# Reading a nanobody interface with a PucR helix-turn-helix protein

The starting design is a 122-residue nanobody (VHH) set against a mostly helical patch of its target, a PucR C-terminal helix-turn-helix domain-containing protein from Eubacteriales.

Target sequence, possibly one domain of the protein: MDKNLLHTGISFIENDLNISKTSSYLFLHRNTLIYRLEKIKEILGLDIKTFKDAFIFYISIKSYFISKP

Starting binder sequence: QVQLQESGGGSVQAGGSLKLSCAASGRTIIIKTIGWFRQAPGQDREFVATIYDNGFTNYADSVKGRFTISRDNAKNTGYLQMNSLKPEDTAVYYCAALVRYDDGGSDDSEYWGQGTQVTVSS

This is the structural model for those sequences.
């Protein structure tokens, strides 16, 4: 998965699953952010606008970075 | 309350280098995101680069490999190192920042600098 897409997902979660806050943080239009969240759903099957899927996504990404040499 | 001041612009020959600075001044702040944008005459403003508070960076395809964005949080300053400059890089370069006040305030605020001219001659 594209590292920009991973960064978008992490940023969304760290900005409280808030579209407006995240789009401001990333300097993106809201529609671009929404498109990226749909790409995450398409690739991973996770809708990170929901807490359960956001939790799975976040833990998976943090575990990956912790395990890197 | 926060002001962004760009510096480092000027005229240079093609193939040359310039380093832009964006200094944030004002009350105590935490800078979350720093971005650089540019606007050539008769064109829409275009994205150049961003750097985030976690160190992640993003670049427009037209500048990848030639430009480097960085930041110094202790100085509340962002930088754009521009190498291998081309005439098509000629534009007014603007810095933008998303900041949070360290006073218990609620929301992040977006600020823009006044712009600095970069002119690249062939």
């Amino acid at each position: 998965m594209d590292k920009n897409l991973l960064h978008t997902g992490i940023s969304f979660i760290e900005n409280d699953l808030n579209i407006s806050k995240t789009s401001s943080y990333l300097f993106l239009h809201r529609n671009t952010l929404i498109y990226r969240l749909e790409k995450i759903k398409e690739i991973l099957g996770l809708d990170i606008k929901t807490f359960k899927d956001a939790f799975i996504f976040y833990i998976s990404i943090k575990s990956y970075f912790i395990s890197k040499p | 309350q926060v002001q962004l001041q760009e510096s480092g612009g000027g005229s240079v020959q093609a193939g040359g280098s310039l380093k832009l600075s964006c200094a944030a001044s004002g009350r105590t702040i935490i800078i979350k995101t720093i971005g650089w944008f540019r606007q050539a005459p008769g064109q829409d403003r275009e994205f150049v680069a961003t750097i985030y508070d976690n160190g992640f960076t993003n670049y427009a395809d037209s500048v990848k490999g030639r430009f480097t964005i960085s930041r110094d949080n202790a100085k509340n300053t962002g930088y754009l190192q521009m190498n291998s400059l081309k005439p098509e890089d000629t534009a007014v370069y603007y810095c933008a920042a998303l900041v949070r006040y360290d006073d218990g305030g609620s929301d992040d605020s977006e600020y823009w600098g006044q712009g600095t001219q970069v002119t690249v001659s062939s």

All structures and outcomes here come from computational predictions assessed at the interface, not from measurements. Numbering runs sequentially along each chain rather than following an antibody scheme.

The target's Phe27, in a loop, lies against binder Thr33, Phe37, Ala96 and Glu110. The target's Tyr25, in a helix, meets all three of the binder's complementarity-determining regions (CDRs): Lys32 in CDR1, Tyr52 and Asp53 in CDR2, and Leu98 in CDR3. Binder Thr33 and Tyr52 also hydrogen-bond to the target backbone, while binder Phe56 rests on the target's Lys3, Asn4 and His7.

Each mutant is made from the working design, meaning the best binder so far, and compared with it.

## 1. Asn54→Pro

Asn54→Pro is predicted to render the binder less potent at binding the target. The CDR2 asparagine only grazes target His7 and Tyr25, yet the mutant cannot be placed with confidence. Proline restricts the backbone and lacks an amide hydrogen, so it may distort the loop that presents binder Tyr52 and Asp53. The starting sequence remains the working design.

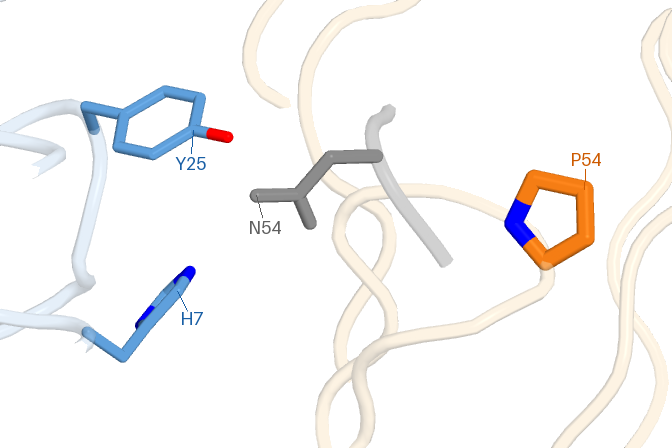
Asn54→Pro overlaid on the earlier pose near target His7 and Tyr25, with the old side chain gray, the new one orange and target residues blue. Each close-up shows one of several predicted models, with close polar atoms joined by dashes; only those that persist from model to model count as bonds in the text.

## 2. Thr50→Asp

Introduced into this binder, Thr50→Asp is a setback for predicted binding. This CDR2 threonine lightly touches target Phe27, and with aspartate no reliable pose emerges. A plausible reason is that a carboxylate gives up favorable contact with water when it sits beside a nonpolar ring. Thr50 stays.

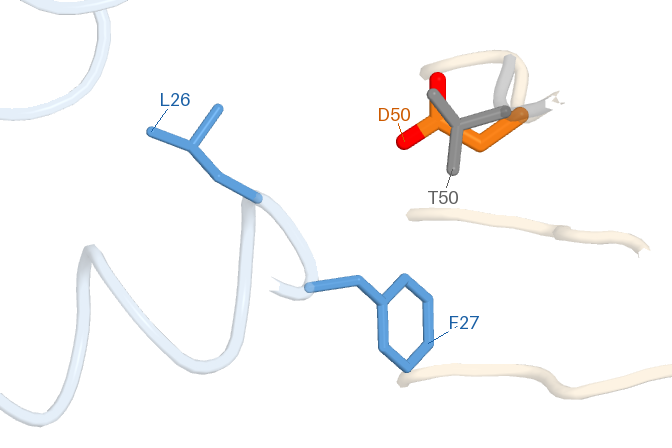
Thr50→Asp overlaid on the earlier pose, with target Leu26 and Phe27.

## 3. Glu110→Phe

The Glu110→Phe mutant is modelled as a worse binder than the working design. Glu110, in CDR3, packs against target Phe27. Pairing two aromatic rings sounds attractive, but the mutant's placement becomes uncertain, perhaps because a rigid ring cannot fit where a flexible chain does. The mutation is dropped.

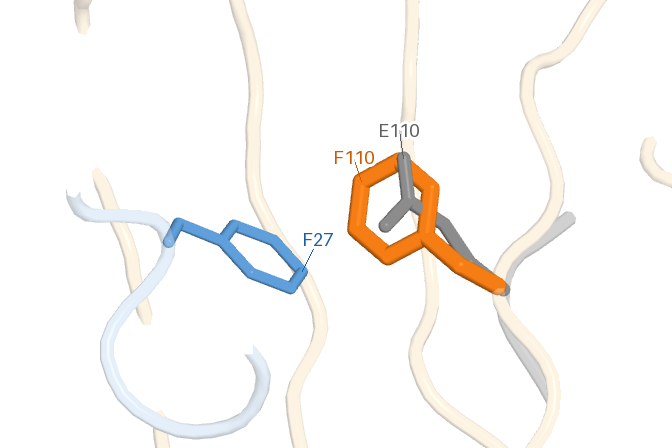
Glu110→Phe beside target Phe27.

## 4. Thr33→Tyr/Leu98→Val

Thr33→Tyr/Leu98→Val lowers the binder's predicted potency. Binder Thr33 hydrogen-bonds to the backbone of target Tyr25 and touches Phe27, while binder Leu98 lies against target Ser24 and Tyr25. The mutant has no dependable pose. Tyrosine may crowd one site or valine fall short at the other, but their effects cannot be separated. Neither is kept.

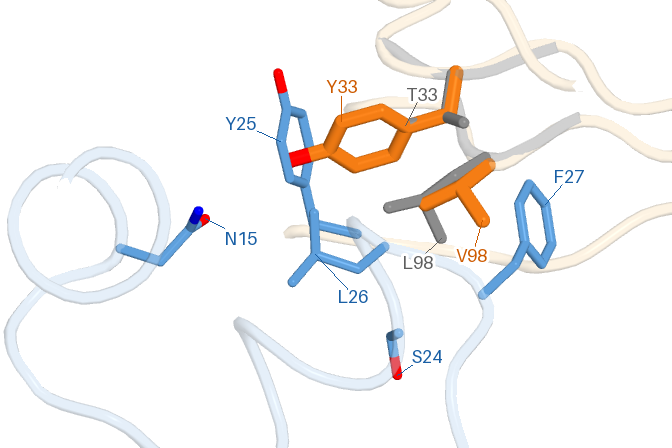
Thr33→Tyr/Leu98→Val overlaid on the earlier pose, with target Asn15, Ser24, Tyr25, Leu26 and Phe27.

## 5. Tyr52→Thr/Phe56→Glu

Tyr52→Thr/Phe56→Glu is a computed setback for binding. Binder Tyr52 covers target His7, Tyr25 and Leu26 and hydrogen-bonds to the Leu26 backbone, while binder Phe56 covers target Lys3, Asn4 and His7. With both CDR2 rings gone, the binder finds no clear seat. Lost packing surface is a likely cause, though neither mutation can be blamed individually. Both rings stay.

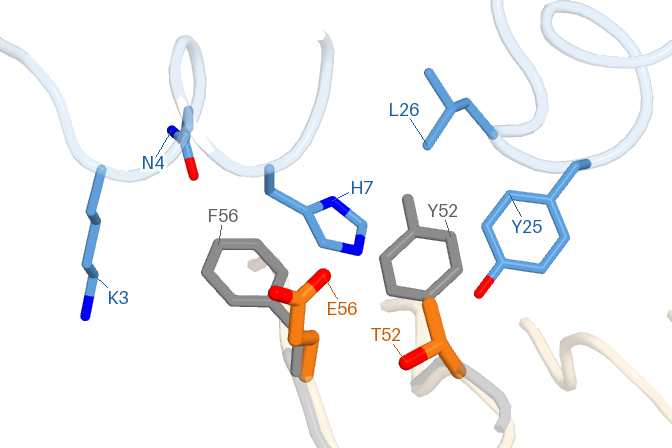
Tyr52→Thr/Phe56→Glu overlaid on the earlier pose, with target Lys3, Asn4, His7, Tyr25 and Leu26.

## 6. Glu110→Met

The Glu110→Met mutant is predicted to be about as good a binder as the working design. Methionine lies against target Phe27 just as glutamate does. Both side chains are long and unbranched, which suggests that shape matters more here than charge. With no clear gain, Glu110 is retained.

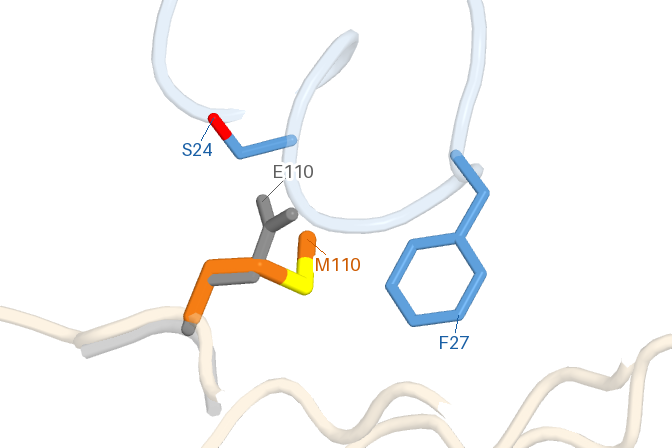
Glu110→Met with target Ser24 and Phe27.

## 7. Asp53→Ser/Phe56→Ile

Asp53→Ser/Phe56→Ile is expected to make the binder less potent. Binder Asp53 both hydrogen-bonds to and packs against target Tyr25, and binder Phe56 lies across target Lys3, Asn4 and His7. The mutant's position is unresolved. Serine may be too short for the bond, or isoleucine a poor substitute for a flat ring. The pair is set aside.

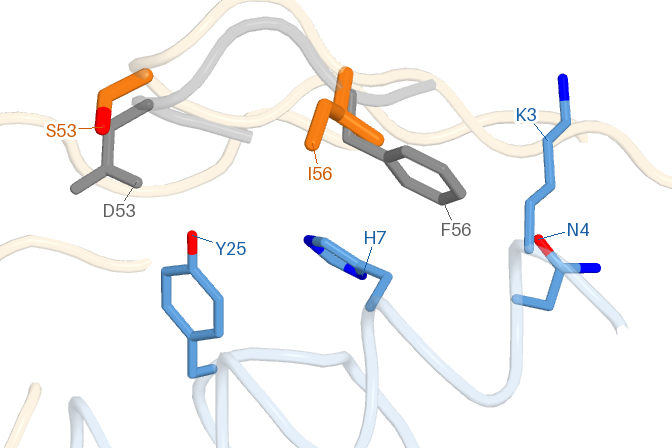
Asp53→Ser/Phe56→Ile overlaid on the earlier pose, with target Lys3, Asn4, His7 and Tyr25.

## 8. Arg100→Ser

In this binder, Arg100→Ser is a roughly neutral change for predicted binding. The CDR3 arginine holds its positive charge near that of target Lys21, whereas serine makes no consistent target contact. Removing a repulsion might seem helpful, but these flexible side chains may already avoid each other at little cost. Arg100 stays.

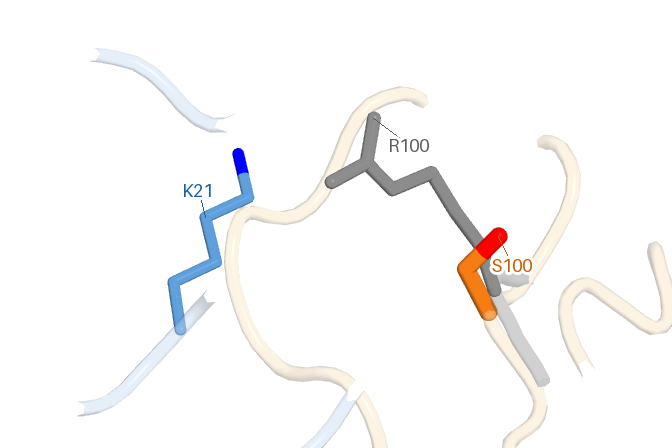
Arg100→Ser near target Lys21.

## 9. Asp53→Val

The Asp53→Val mutant is computed to bind worse than the working design. Valine's side chain cannot reproduce aspartate's hydrogen bond to target Tyr25, and the complex is no longer modelled with confidence. Because this mutation comes alone, it points to a real role for Asp53, probably through that bond. Aspartate is retained.

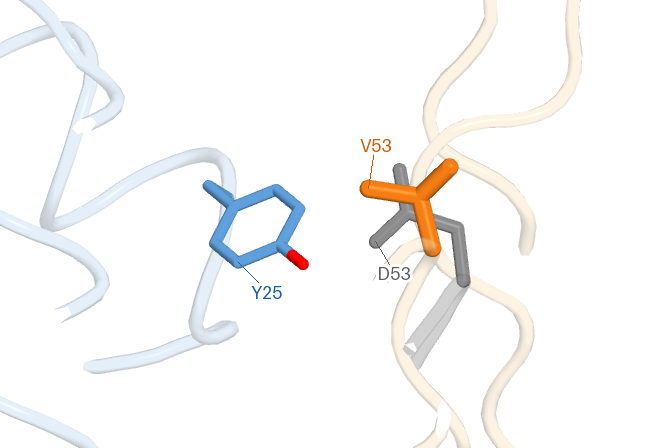
Asp53→Val beside target Tyr25.

## 10. Thr33→Trp

Thr33→Trp renders the binder less potent in the prediction. The small CDR1 threonine sits close enough to bond with the backbone of target Tyr25 while touching Phe27. Tryptophan yields no trustworthy pose, and its bulk may simply hold the two surfaces apart. The working design is unchanged.

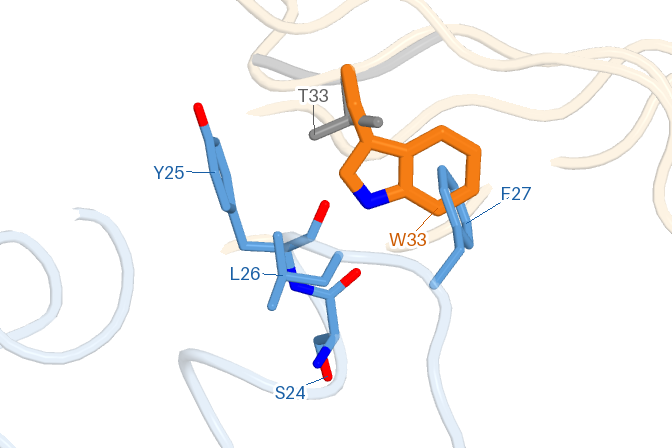
Thr33→Trp overlaid on the earlier pose, with target Ser24, Tyr25, Leu26 and Phe27.

## 11. Glu110→Gly

Introduced into CDR3, Glu110→Gly is a setback for modelled binding. Glycine removes the side chain that meets target Phe27, and the binder's placement becomes doubtful. Together with the phenylalanine and methionine mutants, this suggests a need for enough side chain to reach the ring and enough flexibility to fit beside it. Glu110 stays.

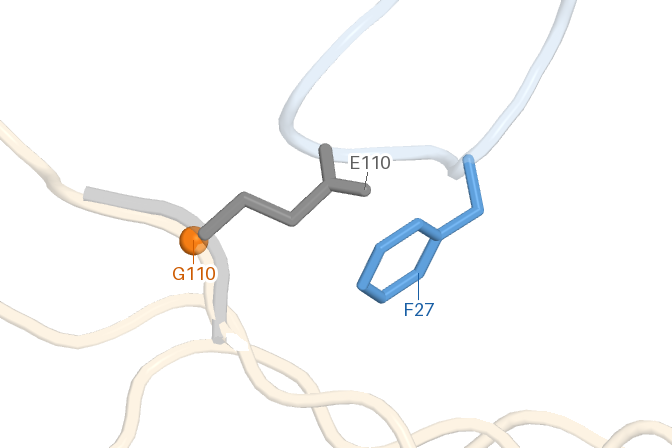
Glu110→Gly overlaid on the earlier pose, with target Phe27.

## 12. Tyr52→Trp

The Tyr52→Trp mutant is predicted to be a worse binder than the working design. Tyrosine fits among target His7, Tyr25 and Leu26 and bonds to the Leu26 backbone, while tryptophan leaves the pose uncertain. Being aromatic is apparently not enough, and the larger ring system may not fit. Tyr52 is kept.

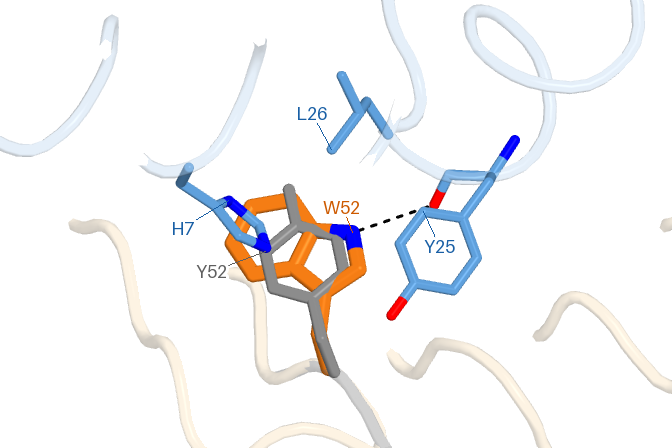
Tyr52→Trp with target His7, Tyr25 and Leu26.

## 13. Leu98→Gln

Leu98→Gln is predicted to render the binder more potent at binding the target. Leucine only packs against target Ser24 and Tyr25. Glutamine packs against target Ser24 and Phe27 and adds a hydrogen bond to the Ser24 backbone. Elsewhere, binder Asp53 loses its packing with target Tyr25 but keeps its hydrogen bond.

The likely lesson is that a side chain near exposed backbone can gain from a polar tip, provided its stem still packs. This mutant becomes the working design.

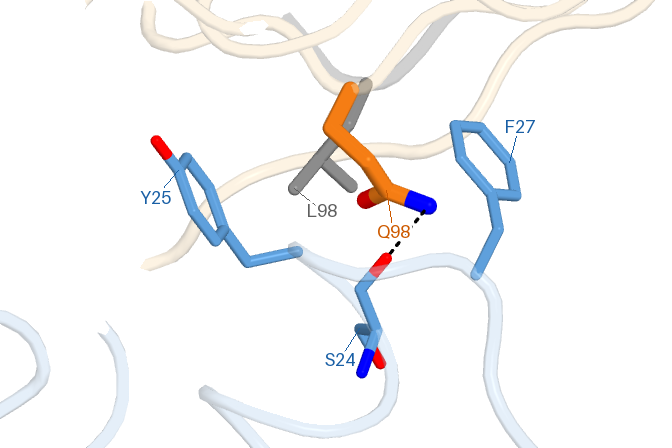
Leu98→Gln with target Ser24, Tyr25 and Phe27.

## 14. Thr33→Tyr/Asp53→Ser

Thr33→Tyr/Asp53→Ser is a large setback for predicted binding. Both original residues hydrogen-bond to target Tyr25, and Thr33 also touches target Phe27. The mutant has no convincing pose, possibly because two holds on the same target residue are disturbed at once. Each mutation's share is unknown, and neither is carried forward.

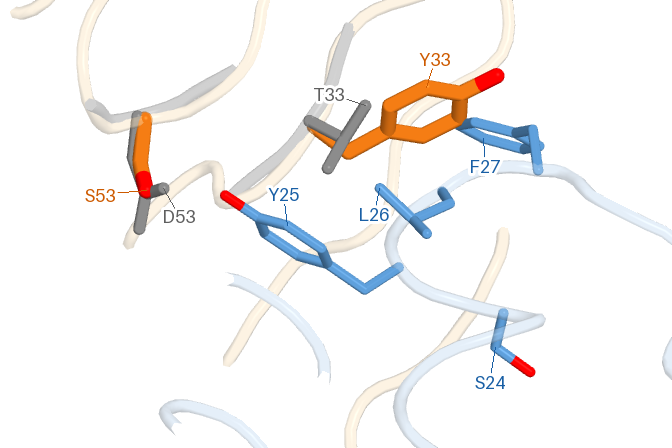
Thr33→Tyr/Asp53→Ser overlaid on the earlier pose, with target Ser24, Tyr25, Leu26 and Phe27.

## 15. Asn54→Ser/Asp108→Leu

The Asn54→Ser/Asp108→Leu mutant is modelled as a far better binder than the working design. Serine at 54, like asparagine, only brushes target His7 and Tyr25. In CDR3, Asp108 hardly reaches target Lys21, whereas leucine packs across Lys21, Ser24 and Tyr25. The backbone of binder Ser106 also gains a hydrogen bond to target Lys21, while binder Tyr52 loses its bond to the target's Leu26 backbone.

Leucine plausibly suits this helical surface because a lysine stem and a tyrosine ring both offer nonpolar area. The contacts point toward position 108, but neither mutation is tested alone, so the credit belongs to the pair. Both enter the working design.

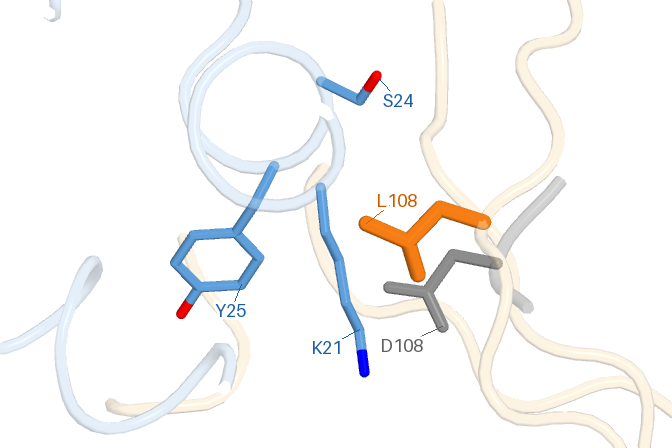
Asp108→Leu with target Lys21, Ser24 and Tyr25.

## 16. Tyr52→Asp/Ser54→Leu

Tyr52→Asp/Ser54→Leu reduces the binder's computed potency. Aspartate hydrogen-bonds to target His7 and Tyr25 and still packs against Tyr25, but gives up tyrosine's packing with His7 and Leu26. Leucine, like serine, skims target His7 and Tyr25, now along with Glu14. Binder Thr50 gains packing against target Phe27.

The new hydrogen bonds may not repay the loss of a well-fitted ring, although leucine could carry its own cost. The pair is dropped.

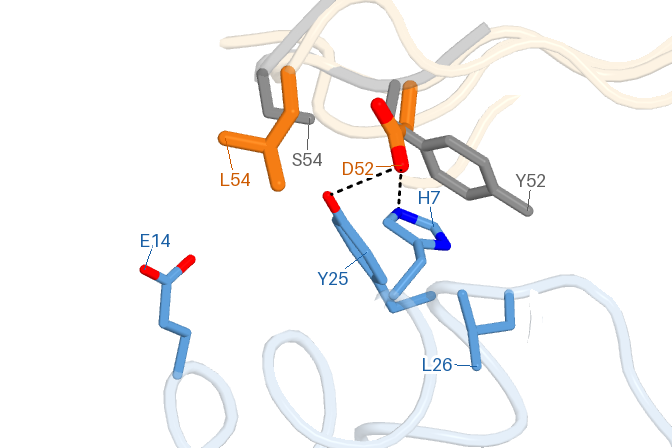
Tyr52→Asp/Ser54→Leu with target His7, Glu14, Tyr25 and Leu26.

## 17. Asn58→Ile

Introduced into CDR2, Asn58→Ile is a large setback for modelled binding. Asparagine makes only glancing contact with target Asn4, and isoleucine packs against it, so the contacts alone do not explain the loss. One possibility is that isoleucine covers a polar amide without offering it a hydrogen-bond partner. The mutation is not kept.

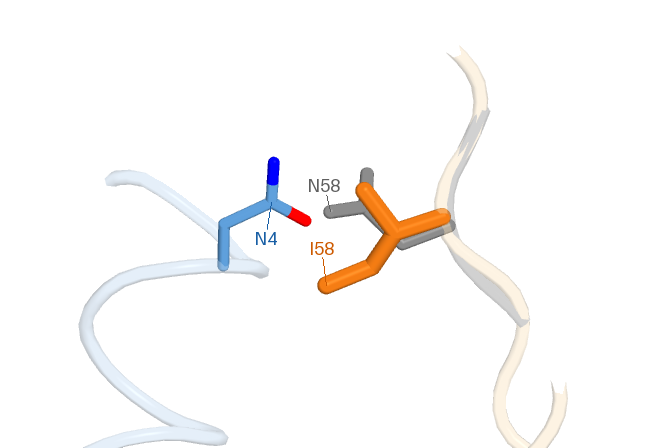
Asn58→Ile beside target Asn4.

## 18. Asp53→Glu

The Asp53→Glu mutant is predicted to bind far worse than the working design. Glutamate keeps the charge, but the hydrogen bond to target Tyr25 gives way to a marginal contact. Binder Tyr52 regains its bond to the target's Leu26 backbone without rescuing the result. One extra methylene group probably puts the carboxylate out of position. Asp53 stays.

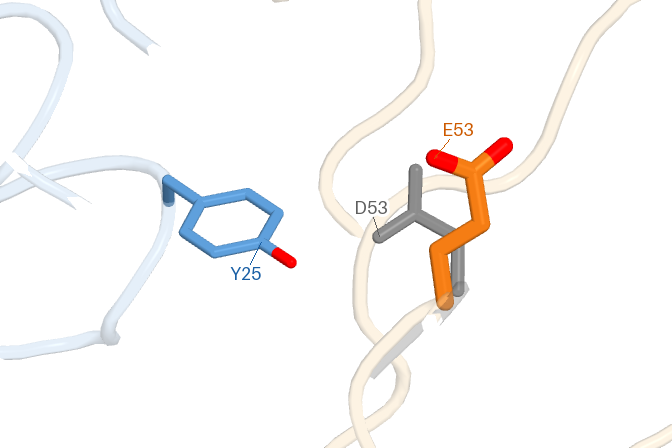
Asp53→Glu beside target Tyr25.

## 19. Asn58→Gln

Asn58→Gln is expected to render the binder more potent. Where asparagine scarcely reaches target Asn4, glutamine both packs against it and hydrogen-bonds to it. Here an extra methylene seems to bring two amides within bonding distance. Isoleucine also packs at this site yet fares badly, which suggests that the polar partner is what matters. Gln58 joins the working design.

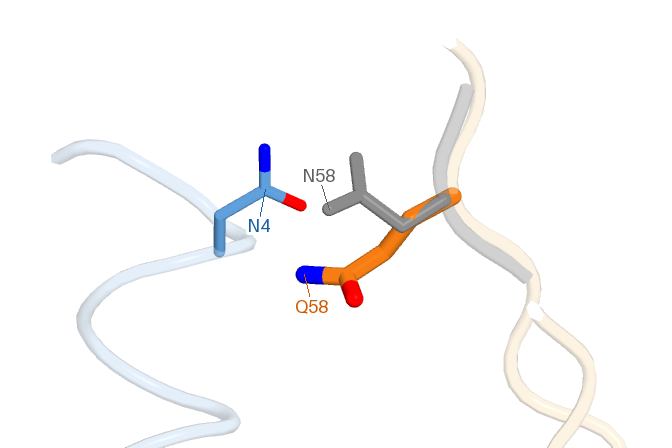
Asn58→Gln beside target Asn4.

## The resulting design

The best design overall carries Asn54→Ser/Asn58→Gln/Leu98→Gln/Asp108→Leu. It is predicted to bind far better than the starting design, and its interface is modelled with confidence.

Final binder sequence: QVQLQESGGGSVQAGGSLKLSCAASGRTIIIKTIGWFRQAPGQDREFVATIYDSGFTQYADSVKGRFTISRDNAKNTGYLQMNSLKPEDTAVYYCAAQVRYDDGGSDLSEYWGQGTQVTVSS

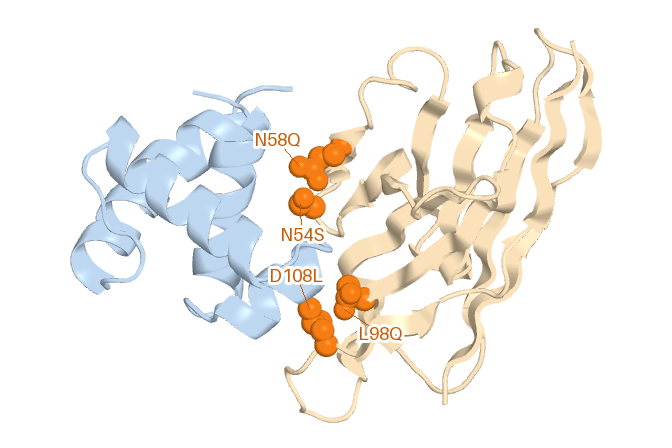
The whole final complex, with the target pale blue, the binder pale orange and the side chains that differ from the start as orange spheres.

## What this target wants from a binder

The predictions favor a binder built around the target's Tyr25 and Phe27. At target Tyr25, they favor packing from binder Lys32 and hydrogen bonds from two short side chains, Thr33 and Asp53. Target Phe27 is held by binder Thr33, Phe37, Ala96, Gln98 and a long, flexible residue at 110, either glutamate or methionine. Binder Lys32, Phe37 and Ala96 are never mutated, so their roles are inferred from contacts alone.

Along the target helix from Lys21 to Tyr25, the predictions favor glutamine at binder position 98 to bond with the backbone, and leucine at 108 to cover the surface, the latter tested only alongside Ser54. Toward the target's N-terminus, they favor keeping both CDR2 rings: Tyr52 against target His7, Tyr25 and Leu26, and Phe56, which ends up against target Lys3, His7 and Phe65. Binder position 58 does best with an amide long enough to reach target Asn4.

In the binder, the predictions disfavor bulky rings at 33, aspartate at 50, tryptophan at 52, proline at 54, isoleucine at 58, and phenylalanine or glycine at 110. They also disfavor every mutant tried that replaces Asp53, even with glutamate. Across this surface, they favor side chains whose reach and polarity both match the target group they face.